Biochemist: The target is the Streptomyces killer toxin-like beta/gamma crystallin domain-containing protein from an unclassified Arthrobacter.

Target sequence: MKLAQHLQPTMRKAAVSLTGVCLAAGMLFGGAAAANAANQVDCAGRTDWYILMSDTEEQCFANYGDLNMYMQYVSTISTGNNDGWVTFYDYIEGAWYDSAYRPHWYTGNFNSPVEVTWVHLR

Starting minibinder: QNNENLTPEQKRERRRISHAAFKYAKSAEEAIEIFDEHPDVFSEEERERLRRIARKYFAKKAQ

Structural biologist: All the structures and binding effects here come from computation, not measurement.

Biochemist: What happens with Asn5 to Asp, in the binder's opening loop?

Structural biologist: The variant is about as likely to bind as the starting design, by the model. Neither side chain makes lasting contact with the target, so the added negative charge has no obvious partner. The starting design remains the baseline.

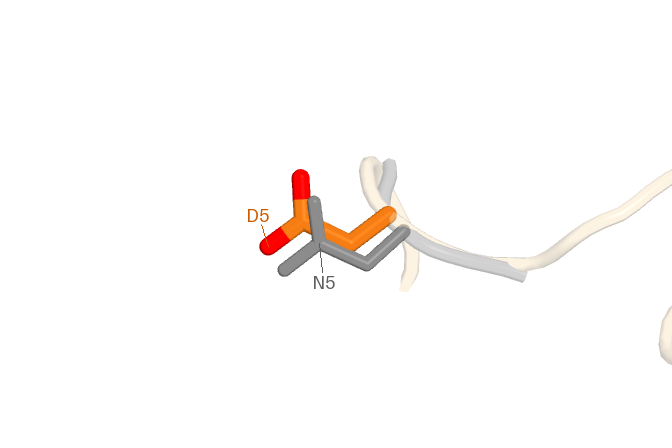
Asn5 to Asp, with no target residue near enough to draw; close-ups show the old side chain in gray, the new one in orange and target residues in blue. The close-ups each come from a single predicted structure, whose polar contacts are dashed; the text counts only contacts that most of the models share.

Biochemist: And Lys11 to Arg, in the first helix?

Structural biologist: That is expected to hurt badly, so lysine stays. Lys11 rests against the target's Tyr70, whereas the arginine variant has no reliable predicted placement. The charge is the same, so perhaps arginine's broad, flat tip fits less well than lysine's slim chain.

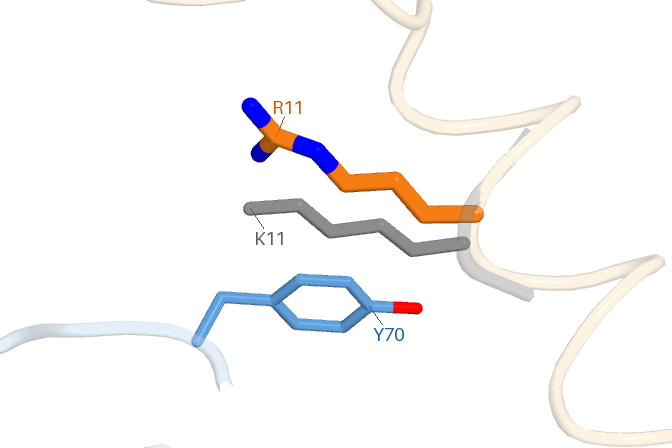
Lys11 to Arg beside the target's Tyr70, with the variant overlaid on the baseline pose.

Biochemist: How does Arg15 to Ile, a turn along that helix, compare?

Structural biologist: It is plainly inferior by the score and is dropped. Arg15 lies against the target's Tyr89, Trp96 and Glu115, forming a salt bridge with the glutamate. With isoleucine, the model is unsure how the binder sits. A short, uncharged side chain cannot form that bridge and probably misses some of the aromatic packing too.

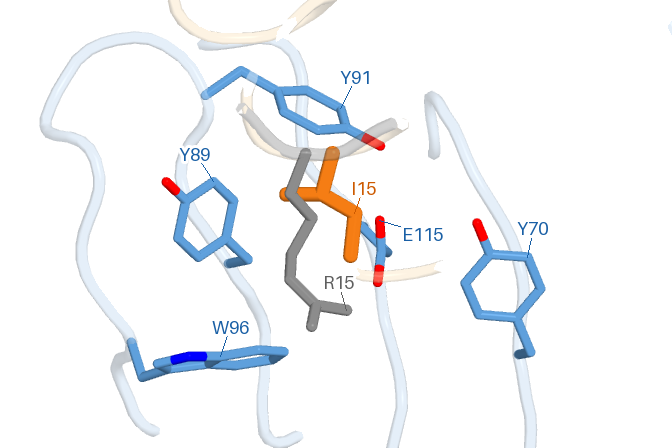
Arg15 to Ile, overlaid on the baseline pose, near the target's Tyr89, Trp96 and Glu115.

Biochemist: What about Phe35 to Leu, in the second helix?

Structural biologist: By the model, it is less likely to bind, so we keep phenylalanine. Phe35 only grazes the target's Tyr73, and leucine has no consistent contact. So small a loss hardly explains the result, though the ring might also support the binder's own helix packing.

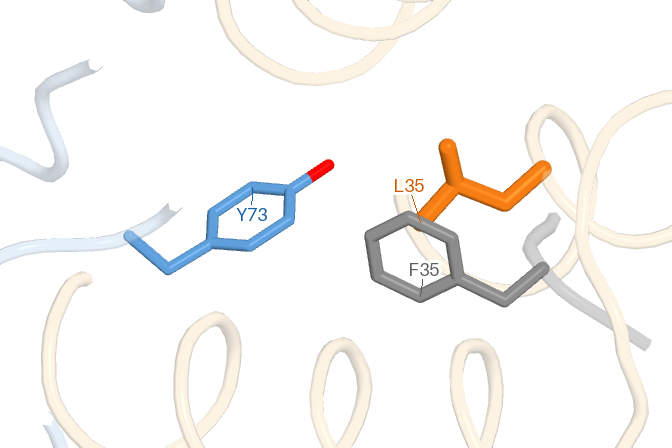
Phe35 to Leu, shown with the target's Tyr73.

Biochemist: In the third helix, what does Leu50 to Lys do?

Structural biologist: The score rates it far inferior, and the baseline stands. Leu50 gives the target's Tyr73 a hydrophobic surface to lean on, and with lysine no convincing complex emerges. Putting a charged group in that spot may cost too much in lost hydration.

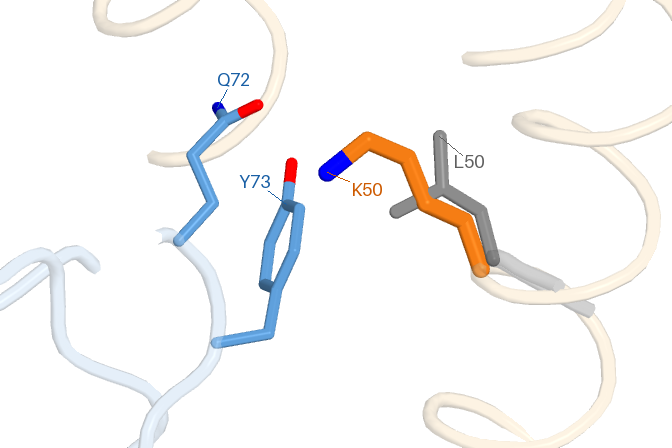
Leu50 to Lys, superimposed on the baseline pose, with the target's Gln72 and Tyr73.

Biochemist: And Leu50 to Gln?

Structural biologist: This too is expected to hurt a great deal, so leucine remains. Its packing against the target's Tyr73 again gives way to an uncertain pose. Glutamine is neutral, so charge alone cannot account for both results. Together they suggest that this position needs a nonpolar side chain.

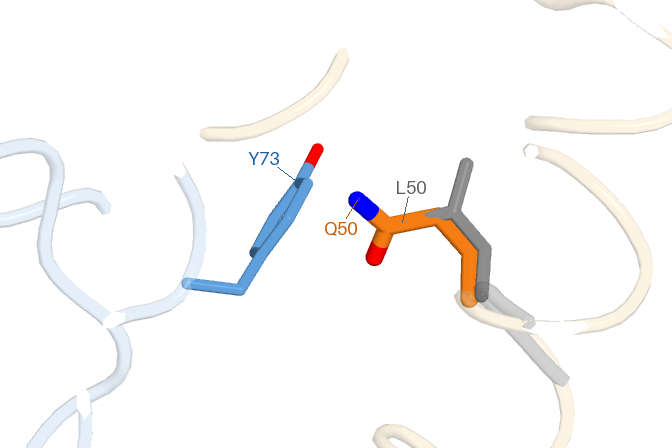
Leu50 to Gln, overlaid on the baseline pose, next to the target's Tyr73.

Biochemist: How does Ser18 to Asp, in the first helix, fare?

Structural biologist: It is much more likely to bind, by the model, and becomes the baseline. Ser18 hydrogen-bonds to the target's Tyr73 and nestles against that residue and Tyr91. Aspartate keeps all of this and adds a hydrogen bond to the target's Gln72, while the binder's Phe22 gains packing on Tyr91. The carboxylate offers two accepting oxygens and slightly more reach, which plausibly suits these polar neighbors without crowding them.

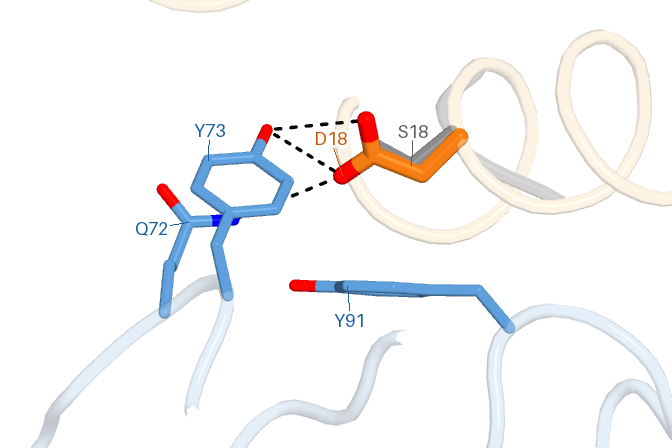
Ser18 to Asp among the target's Gln72, Tyr73 and Tyr91.

Biochemist: What comes of Asn3 to Pro, in the opening loop?

Structural biologist: The score finds it about equal, and it is not carried forward. In this baseline Asn3 has no persistent contact. Proline settles against the target's Tyr70, and the binder's Tyr57 picks up the target's Ser112. Proline often pairs well with aromatic rings, but these extra contacts seem to add little.

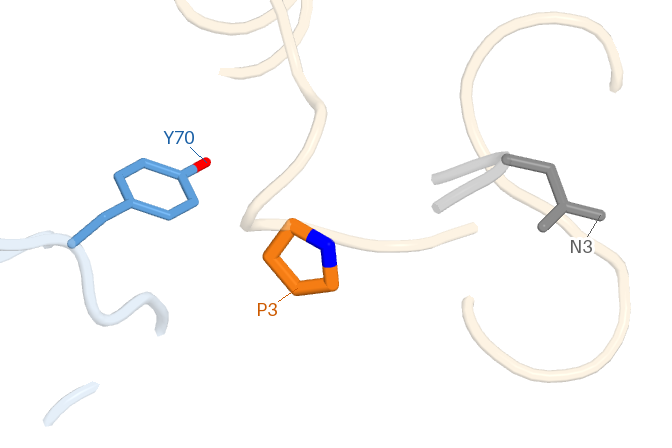
Asn3 to Pro by the target's Tyr70, with the earlier binder overlaid on the new pose.

Biochemist: And Lys23 to Asn, in the first helix?

Structural biologist: The model makes that variant far less likely to bind, so Lys23 is retained. Lysine lies along the target's Ile92, presumably using its hydrocarbon stem, while the asparagine variant cannot be placed with confidence. Asparagine may be too short and polar to cover the isoleucine, and it also favors helices less.

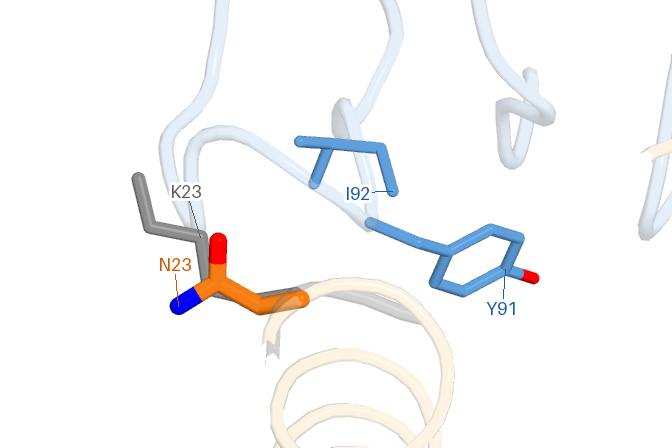
Lys23 to Asn near the target's Tyr91 and Ile92.

Biochemist: What is the outcome for Arg15 to Leu?

Structural biologist: It is far inferior by the score, and arginine stays. In place of the contacts with the target's Tyr89, Trp96 and Glu115, there is no dependable pose. Leucine suits a helix better than isoleucine, so the shared problem is more likely the missing reach and positive charge.

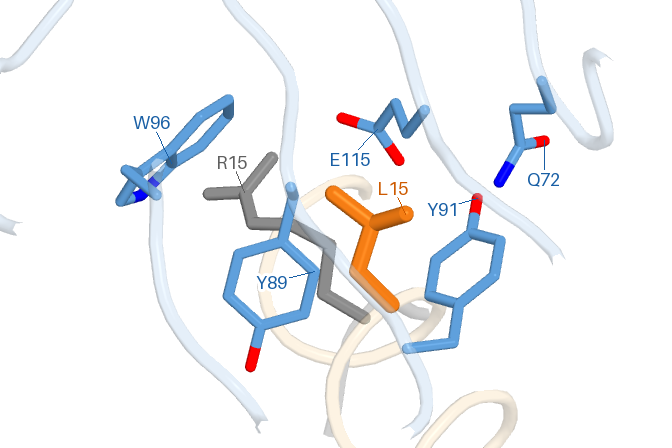
Arg15 to Leu, superimposed on the baseline pose, with the target's Tyr89, Trp96 and Glu115.

Biochemist: What about its neighbor, Arg14 to His?

Structural biologist: That is expected to help, and the variant takes over as the baseline. Arg14 hydrogen-bonds to the target's Gln72, which histidine merely brushes. The binder's Asn3 now bonds to Gln72, and its Tyr57 meets the target's Ser112. Meanwhile the binder's Asp18 loses its bond to Gln72, and its Leu6 loses packing on the target's Tyr70. A shorter side chain may leave room for Asn3, but these trades do not clearly explain the gain. They do suggest that Asp18's bond to Gln72 is dispensable.

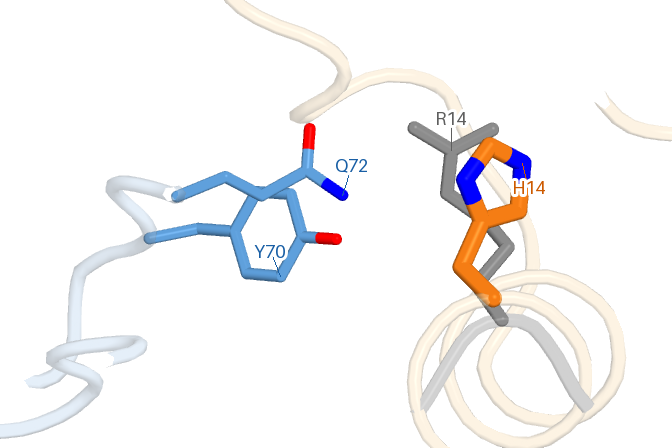
Arg14 to His, shown with the target's Tyr70 and Gln72.

Biochemist: How does Arg15 to Asn do?

Structural biologist: It is expected to hurt severely and is set aside. Arginine still packs against the target's Tyr89 and Trp96 and pairs with Glu115, while asparagine leaves the binding arrangement unresolved. A polar side chain thus fails as the hydrophobic ones do. All three are shorter and uncharged, so length, charge or both could be what matters.

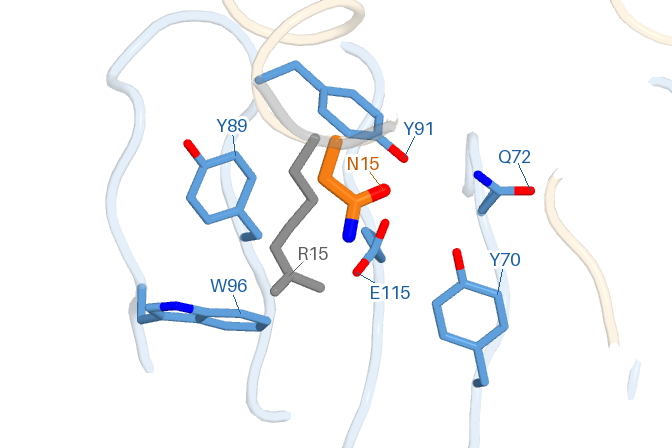
Arg15 to Asn, overlaid on the baseline pose, near the target's Tyr89, Trp96 and Glu115.

Biochemist: And Asp18 to Trp?

Structural biologist: By the score it is much inferior, so aspartate is kept. Tryptophan preserves the hydrogen bond to the target's Tyr73 and the packing on Tyr73 and Tyr91, and also reaches Pro113. The binder's Asn3 and Leu6 gain contact with the target's Tyr70, and its His14 bonds to Tyr73. However, the binder's His19 loses its bond to the Tyr91 backbone, and its Phe22 comes away from Tyr91 and Pro113. The bulky ring appears to displace interactions worth more than those it brings.

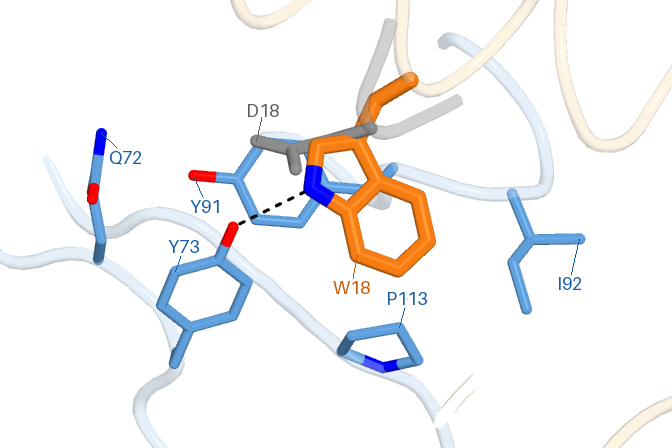
Asp18 to Trp among the target's Gln72, Tyr73, Tyr91, Ile92 and Pro113.

Biochemist: What does Glu37 to Ala, in the second helix, change?

Structural biologist: It is expected to make little difference, and the baseline is unchanged. Neither residue holds a contact with the target, so removing this charge probably leaves the interface undisturbed.

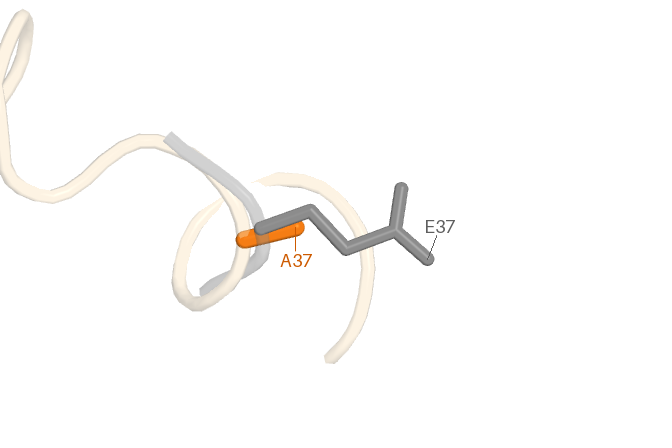
Glu37 to Ala, with no target residue close enough to show.

Biochemist: And Leu6 to Phe, in the opening loop?

Structural biologist: The model finds it neither more nor less likely to bind, so leucine stays. Leu6 only skims the target's Tyr70, whereas phenylalanine packs against it. As with proline at position 3, more contact between this loop and Tyr70 brings no predicted benefit, perhaps because the loop is mobile.

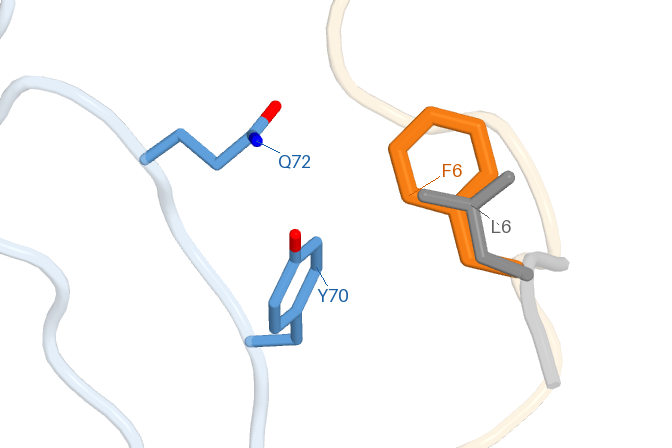
Leu6 to Phe beside the target's Tyr70 and Gln72.

Biochemist: What happens with Phe22 to Arg, in the first helix?

Structural biologist: That replacement is much less likely to bind, by the model, and is not adopted. Phe22 sits against the target's Tyr91 and Pro113, and with arginine the predicted pose becomes unreliable. Those two rings seem to suit a flat, nonpolar partner better than a flexible, charged one.

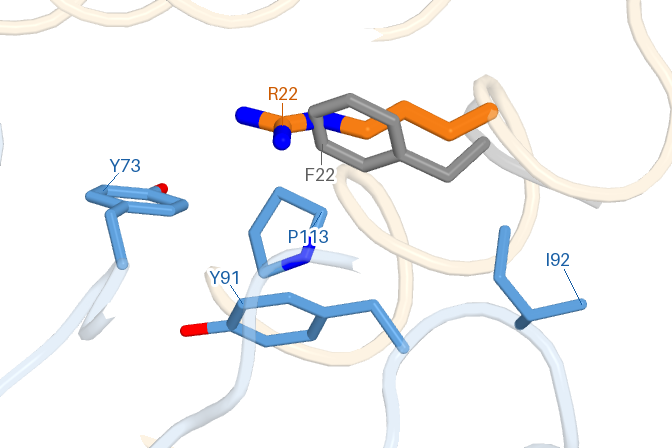
Phe22 to Arg, overlaid on the baseline pose, with the target's Tyr73, Tyr91, Ile92 and Pro113.

Biochemist: Which design is best overall?

Structural biologist: The one carrying Ser18 to Asp and Arg14 to His. It is far superior to the starting design by the score, and its interface is predicted with confidence.

Final sequence: QNNENLTPEQKREHRRIDHAAFKYAKSAEEAIEIFDEHPDVFSEEERERLRRIARKYFAKKAQ

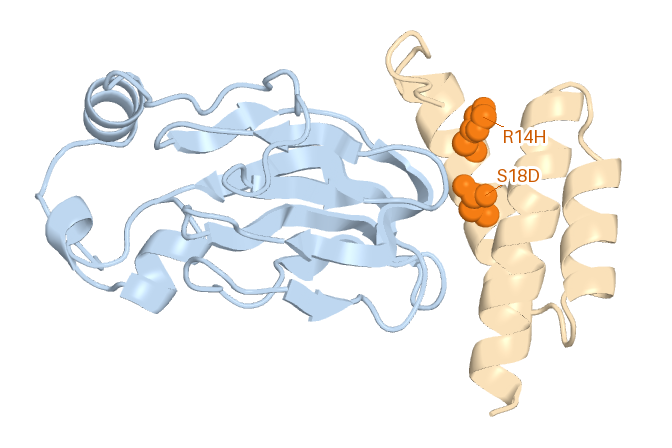
The final complex, with the target in pale blue, the binder in pale orange and the replaced side chains, His14 and Asp18, as orange spheres.

Biochemist: So what does this target want from a binder?

Structural biologist: The predictions favor a first helix that presents long, positive Arg15 to the target's Tyr89, Trp96 and Glu115, compact Asp18 to Tyr73 and Tyr91, and aromatic Phe22 to Tyr91 and Pro113. On either side, they favor lysines at binder positions 11 and 23, lying against the target's Tyr70 and Ile92, with histidine preferred to arginine at 14. From the third helix, nonpolar Leu50 should cover the target's Tyr73.

Other contacts appear in the final model but are untested by replacement. The binder's His19 bonds to the backbone of the target's Tyr91 and Ile92, its Arg49 and Arg52 form salt bridges with the target's Asp55, and its Ile53 and Tyr57 add packing.

The predictions argue against short, uncharged side chains at binder position 15, great bulk at 18, polar ones at 50, arginine at 11 or 22, asparagine at 23 and leucine at 35. The replacements at 3, 5, 6 and 37 make little predicted difference, even when they add contacts, so preserving the fit of the first and third helices appears to matter most.